# Designing a Nanobody Against a Carrier Domain

The target is a carrier domain-containing protein from Pseudonocardiaceae, and the binder is a nanobody. Residues are numbered sequentially along each chain.

Target sequence: MTETGTNSGADVGETVTLIWREVLAVPVDENSDFFESGGHSVAVLQIINRIQECYGTELSVRDVFENSVLGDFIGVVRTRVNG

Starting binder sequence: QVQLQESGGGLVQPGGSLRLSCAASGSISSILVVGWYRQAPGKQRELVAAIEVGGSTFYADSVKGRFTISRDNAKNTVYLQMNSLKPEDTAVYYCTALDLPTLQLYWGQGTQVTVSS

Predicted starting complex, target first:
Amino acid sequence: MTETGTNSGADVGETVTLIWREVLAVPVDENSDFFESGGHSVAVLQIINRIQECYGTELSVRDVFENSVLGDFIGVVRTRVNG
Amino acid sequence: QVQLQESGGGLVQPGGSLRLSCAASGSISSILVVGWYRQAPGKQRELVAAIEVGGSTFYADSVKGRFTISRDNAKNTVYLQMNSLKPEDTAVYYCTALDLPTLQLYWGQGTQVTVSS
Repeated sequence: MTETGTNSGADVGETVTLIWREVLAVPVDENSDFFESGGHSVAVLQIINRIQECYGTELSVRDVFENSVLGDFIGVVRTRVNG
Repeated sequence: QVQLQESGGGLVQPGGSLRLSCAASGSISSILVVGWYRQAPGKQRELVAAIEVGGSTFYADSVKGRFTISRDNAKNTVYLQMNSLKPEDTAVYYCTALDLPTLQLYWGQGTQVTVSS
């Protein structure tokens, strides 16, 4: 079993940003919009899956669609991880 | 509401093939993407393959070149063709579907795949 690192809430922003970069295959920063960066429904599944793998937290597709700017999405993830 | 039924699992020897089916019923007109996940005992669930309404696909690195996801829109069914199976592919395989209006992932009950010599 290959270990996937478990990040604390303090590193959530870096981990989520890396996930978006890997899934979307483009550079992103906190001001990047999911849809303008090429996001689509397969990418949504990949992002939710990766976050569940990292933190054990279940996000919905709605969390992605309603928080499509990376900085806002990071905030949602932090809340779910720390909540 | 979407209902998903998986089929096609079973016992197969290494190097063998299986074809999983995921049939969708209910309120299916707005399904955007169908995905296959798997979970082996003691391991995290992983996304294996997905196909969206526009035809784009995803495959996990561990299955690229061996698994093919496809869709039959007339039957509202998605298939996962699994070739060159390895013991590491042993898991319960789950079908999921993303519904646009609700933005929810719907899950099937799972089908067991066992690859053993």

The structures and binding outcomes described here were all computed from predicted interfaces; none has been measured.

## CDR1: position 33

Trial 1 made one change, V33I, in the binder's CDR1. The variant ranked lower than the starting design, which stayed the working design. Neither V33 nor I33 came with a binding pose the model could trust, so no contacts were available to explain the drop. The change only exchanged one greasy, branched side chain for a slightly larger one.

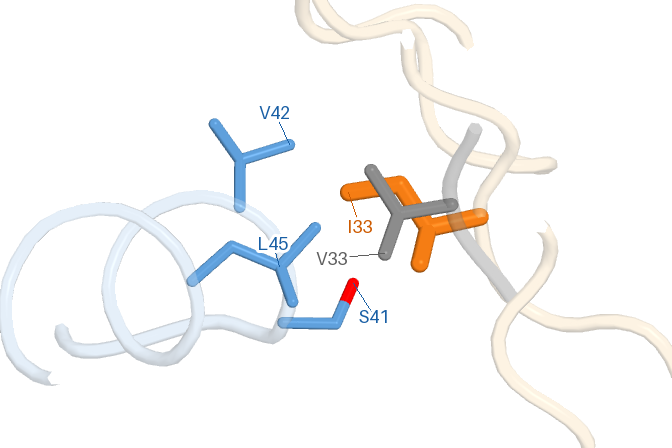
The V33I change, with the old side chain in gray, the new one in orange and target residues S41, V42 and L45 in blue. In every panel, a dashed line is a polar contact in that particular model; some don't hold up in repeat predictions, and the text doesn't count them.

Trial 2 returned to V33 and made the change V33T. This time the modelled interface improved, and V33T was carried forward. A trustworthy pose appeared, in which T33 hydrogen-bonded to target S41 and rested against it. Threonine is close to valine in size but carries a hydroxyl, so a polar partner for S41 probably helped.

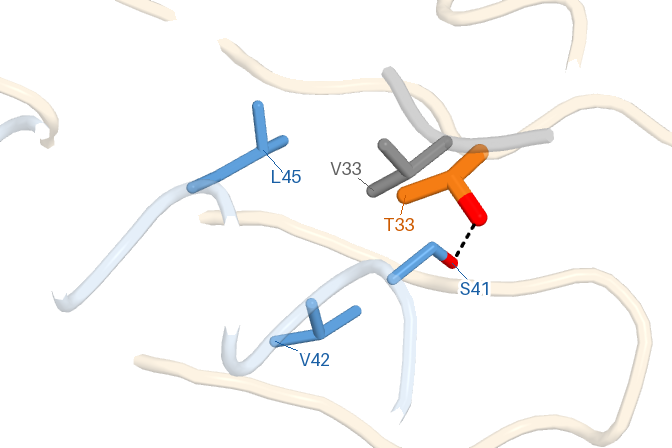
The V33T change beside target residues S41, V42 and L45.

## CDR2 and CDR3

Trial 3 paired I51L in CDR2 with L98T in CDR3. Predicted binding was far weaker, and neither change was kept. In the working design, I51 made only marginal contact with target V42, while L98 lay against V61. The variant had no reliable pose. Losing a greasy side chain opposite V61 may have contributed, but the trial cannot separate the two changes.

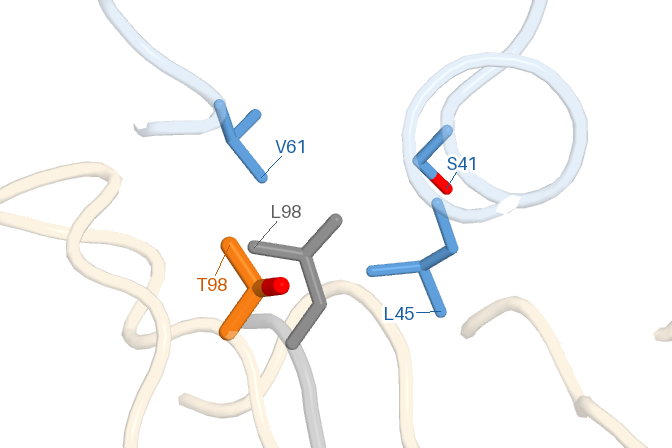
The L98T change, drawn with target residues S41, L45 and V61.

Trial 4 made two changes in CDR3, L100M and L105I. The pair underperformed the working design in silico and was dropped. M100 kept L100's contacts with target S41 and F65, and I105 exchanged a slight touch on L45 for contact with V61. Elsewhere, binder E52 lost its hydrogen bond to S41 and its contact with H40, and the backbone of T102 lost its hydrogen bond to R62. Those polar losses may have outweighed the new greasy contact.

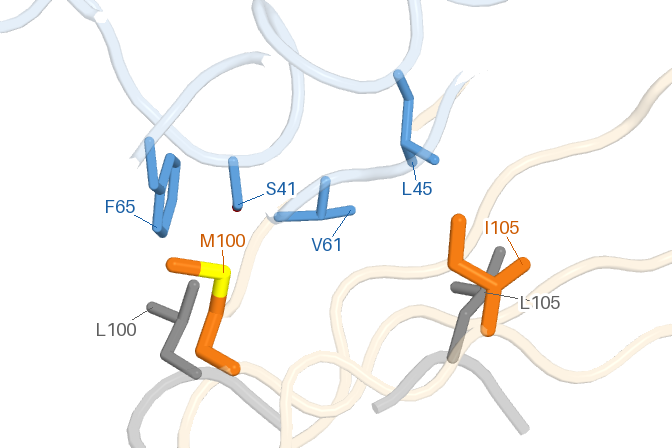
The L100M and L105I changes near target residues S41, L45, V61 and F65.

Trial 5 tested a single CDR3 change, L103E. The modelled interface deteriorated, so L103 remained. That leucine had been in contact with target V61, R62 and F65. E103 formed a salt bridge with R62, as opposite charges allow, but gave up V61 and F65. The likely lesson is that a charged group suits R62 but not its greasy neighbors. The hydrogen bonds from E52 to S41 and from the T102 backbone to R62 also disappeared.

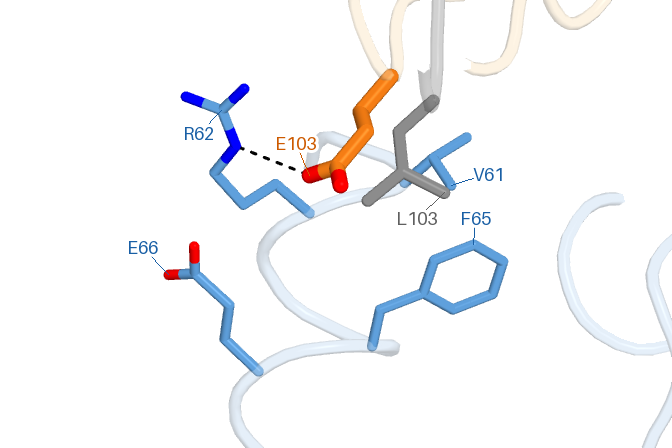
The L103E change facing target residues V61, R62, F65 and E66.

Trial 6 combined E52N and F58Y in CDR2 with L98M in CDR3. The combination ranked higher than the working design, and all three changes were carried forward. N52 kept contact with target V42 but lost E52's contact with H40 and hydrogen bond to S41. Y58 stayed against Q46, as F58 had. M98 reached S41, V44 and L45 as well as V61, and L105 also met V61. The broader greasy contact around M98 is a plausible source of the gain, though the trial did not isolate it.

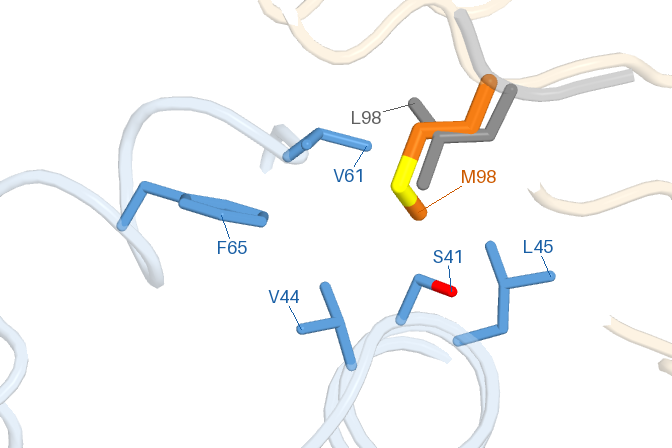
The L98M change among target residues S41, V44, L45, V61 and F65.

Trial 7 joined S56I in CDR2 to Q104E in CDR3. Predicted binding was stronger, and both changes entered the working design. S56 had only grazed target H40 and V42, whereas I56 settled firmly against both. Position 104 had no steady target contact before or after. The larger, greasier side chain at 56 offers the clearer explanation, but the changes were not tested apart.

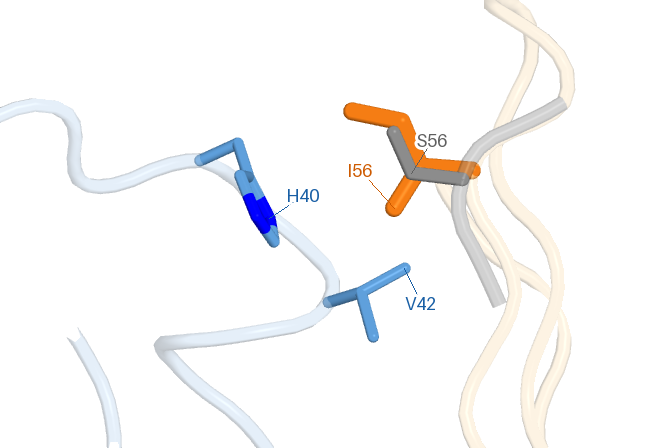
The S56I change next to target residues H40 and V42.

Trial 8 brought together Y58F in CDR2 and M98L and T102P in CDR3. The modelled interface deteriorated sharply, and the working design kept Y58, M98 and T102. F58 still lay against target Q46, and P102 still made a backbone hydrogen bond to R62. L98, however, touched only V61, without M98's contacts to S41, V44 and L45. That narrower reach may explain part of the fall, although T33 gained contact with L45.

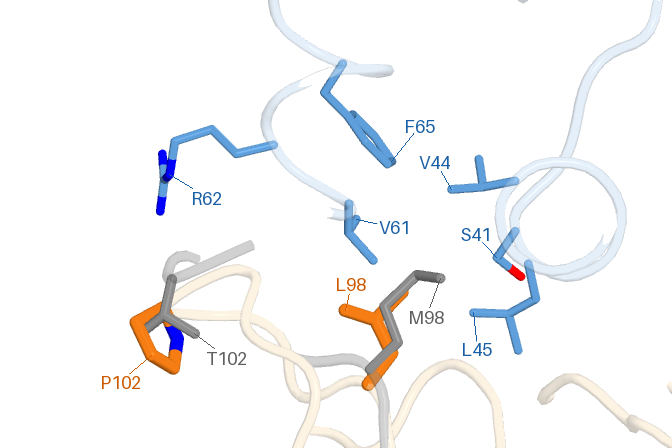
The M98L and T102P changes with target residues S41, V44, L45, V61, R62 and F65.

## CDR1 and CDR2: positions 35, 57 and 52

Trial 9 placed G35Y in CDR1 alongside T57L in CDR2. The pair ranked far lower and was set aside. G35 had only brushed target L45, and T57 had only brushed V42; the variant had no dependable pose. Replacing glycine with a bulky tyrosine may have disturbed a tight spot, but T57L could equally have mattered.

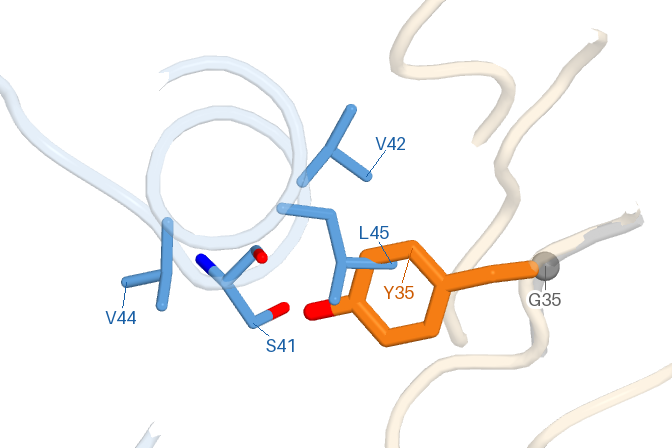
The G35Y change, with the variant laid onto the earlier design's pose, near target residues S41, V42, V44 and L45.

Trial 10 changed one CDR2 residue, N52F. The variant was heavily outperformed in silico by the working design, so N52 stayed. N52 had been in contact with target V42, and with F52 the trusted pose vanished. Both E52 and N52 had supported a pose, so a large, nonpolar ring seems less suited here than a polar side chain.

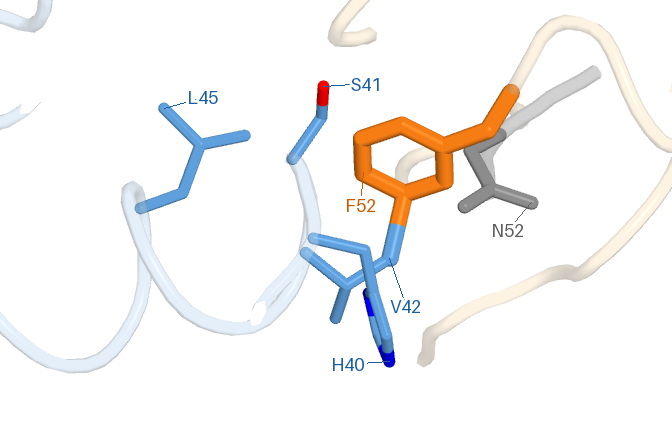
The N52F change near target residues H40, S41, V42 and L45.

## All three loops

Trial 11 coupled A50L in CDR2 with L103I in CDR3. Predicted binding was much weaker, and neither change was retained. L50 kept A50's contact with target V42 and added L45, while I103 kept V61 and F65 but lost R62. Nearby, L47 lost contact with L45 and Q46, and M98 lost V44. The extra bulk at 50 may have displaced these neighbors, but the change at 103 could have contributed.

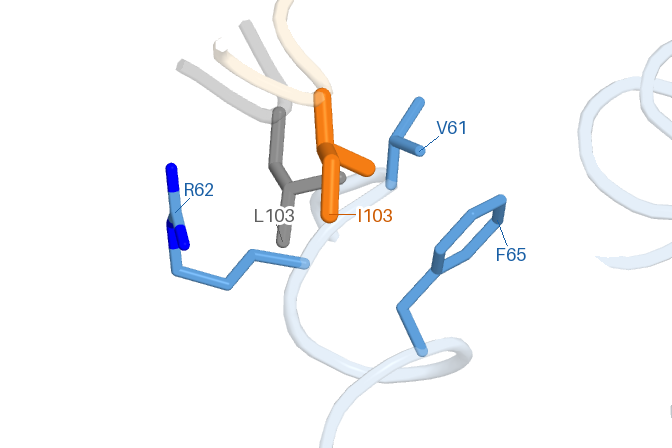
The L103I change against target residues V61, R62 and F65.

Trial 12 spread three changes over the loops: T33S in CDR1, I56K in CDR2 and L100I in CDR3. The modelled interface became far worse, and the working design was left unchanged. T33 had hydrogen-bonded to target S41 and touched V42, I56 had covered H40 and V42, and L100 had met F65. No reliable pose remained. A charged lysine is a poor match for V42, which may have hurt, but serine and isoleucine cannot be cleared.

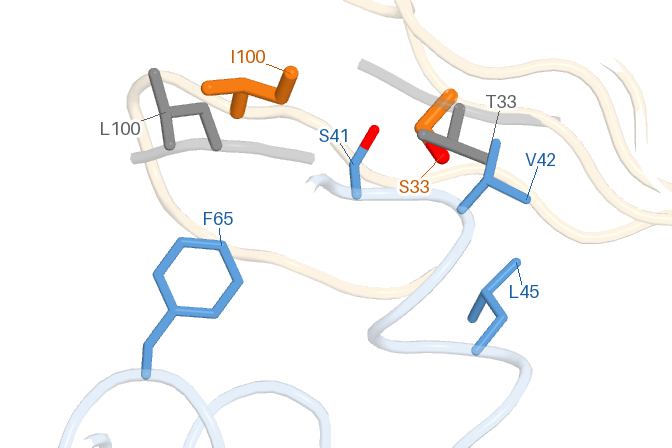
The T33S and L100I changes, with the variant laid onto the earlier design's pose, near target residues S41, V42, L45 and F65.

Trial 13 made two changes, I28T in CDR1 and L100G in CDR3. The variant outperformed the working design in silico, and both changes were carried forward. Residue 28 had no steady target contact in either form. L100 had touched target F65, and G100 gave that up. The contacts do not explain the gain; they suggest only that a side chain reaching F65 from position 100 was not essential.

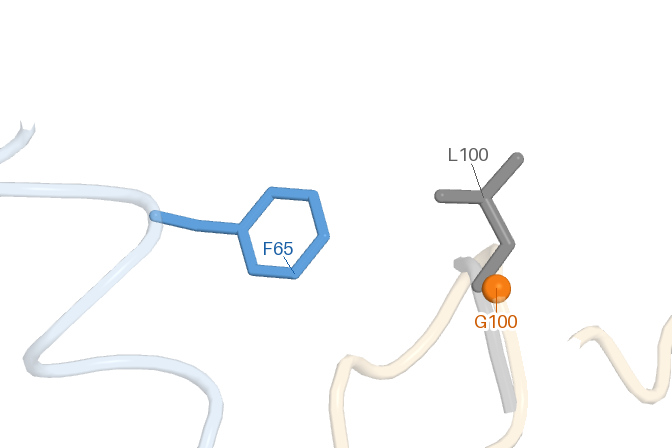
The L100G change beside target residue F65.

Trial 14 matched T33E in CDR1 with I56L in CDR2. Predicted binding fell steeply, so T33 and I56 were kept. T33 had hydrogen-bonded to target S41 and rested on L45, while I56 had covered H40 and V42. The variant lost its trusted pose. A larger, charged glutamate may suit the greasy L45 poorly, though I56L could share the blame.

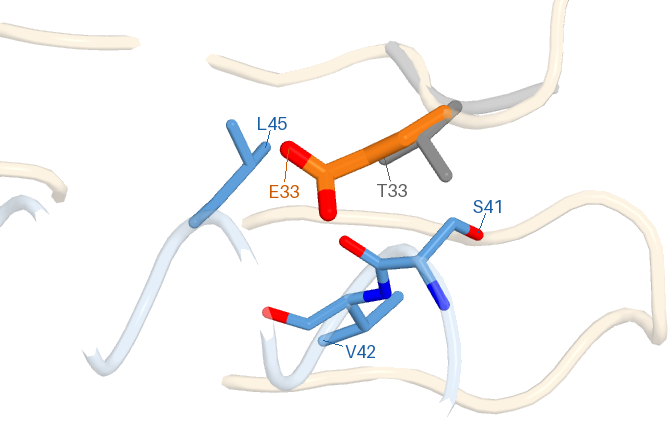
The T33E change, with the variant laid onto the earlier design's pose, near target residues S41, V42 and L45.

## CDR3: positions 101 and 102

Trial 15 altered one CDR3 residue, T102D. The modelled interface was essentially unchanged, and the working design kept T102. Both residues made a backbone hydrogen bond to target R62. Because that bond does not depend on the side chain, the near-tie is unsurprising.

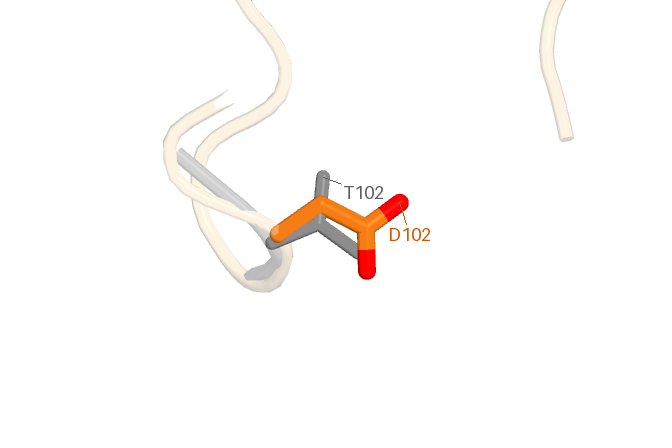
The T102D change, with no target residue close enough to be drawn.

Trial 16 repeated T102D and added P101S next to it. Again the variant ranked about level with the working design, which was not replaced. Neither P101 nor S101 had a steady target contact, and D102 preserved the backbone hydrogen bond to R62. L32 newly touched S41, without a clear predicted benefit.

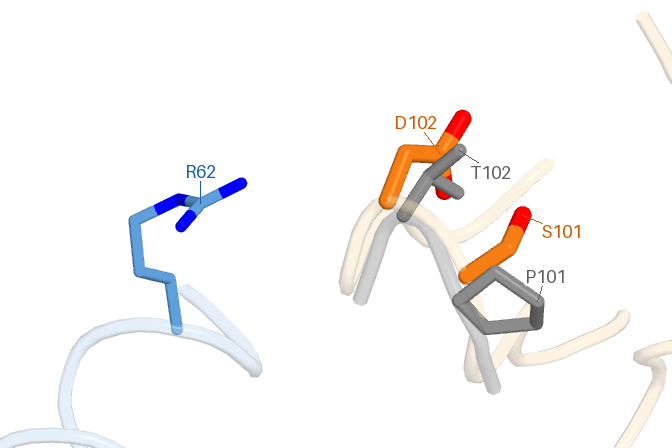
The P101S and T102D changes with target residue R62.

## CDR2 and CDR3: positions 50, 58 and 103

Trial 17 introduced A50M and Y58N in CDR2 and L103Y in CDR3. The variant ranked far below the working design, and none of the three was adopted. A50 had touched target V42, Y58 had lain against Q46, and L103 had met V61, R62 and F65. The trusted pose was lost. Greater bulk at 50 and a missing aromatic ring at 58 are possible causes, but the trial cannot apportion them.

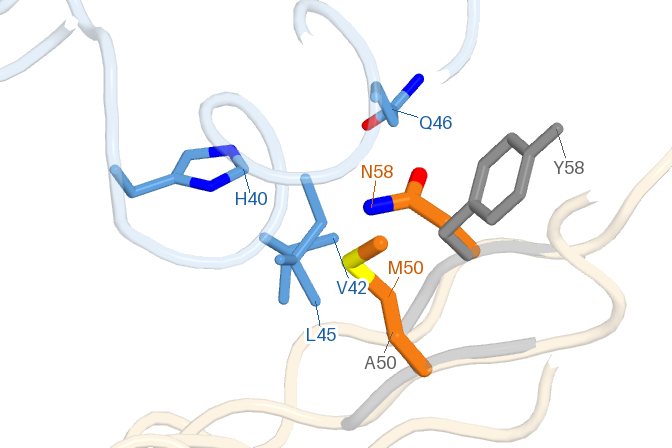
The A50M and Y58N changes, with the variant laid onto the earlier design's pose, near target residues H40, V42, L45 and Q46.

## The complete interface

The best design overall was the one from trial 13, predicted to be far better than the starting design.

Final binder sequence: QVQLQESGGGLVQPGGSLRLSCAASGSTSSILTVGWYRQAPGKQRELVAAINVGGITYYADSVKGRFTISRDNAKNTVYLQMNSLKPEDTAVYYCTAMDGPTLELYWGQGTQVTVSS

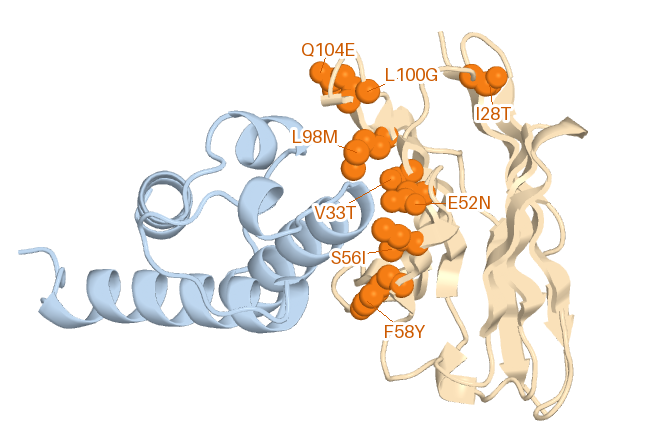
The whole final complex, with the target in pale blue, the binder in pale orange and the side chains that differ from the start as orange spheres.

## What this target wants from a binder

The predictions favor a largely greasy interface with a few well-placed polar contacts. At the center, T33 pairs with target S41. Valine and isoleucine gave no trusted pose there, and serine and glutamate appeared only in combinations that failed in the model. Position 52 favors a polar residue: N52 hydrogen-bonds to S41 in the final model, E52 also supported a pose, and phenylalanine alone lost it.

Around V42, the predictions favor small A50 and greasy I56. Larger residues at 50, and lysine or leucine at 56, coincided with large losses, always alongside other changes. Y58 covers Q46; phenylalanine held the same contact, so an aromatic ring looks suitable.

In CDR3, M98 spans S41, V44, L45 and V61, while L103 covers V61, R62 and F65. Glutamate at 103 shows that a salt bridge to R62 does not make up for lost greasy contact. L105 adds contact with L45 and V61. At 102, threonine and aspartate are predicted to be nearly equivalent, since the backbone makes the bond. Position 100 can apparently do without a side chain.

Two framework residues, never varied, also contribute: R45 forms a salt bridge with E58, and L47 contacts L45, Q46 and N49. The predictions favor keeping both, and avoiding added bulk at 50, a large ring at 52 and charge at 103. Where changes were tested together, these lessons remain provisional.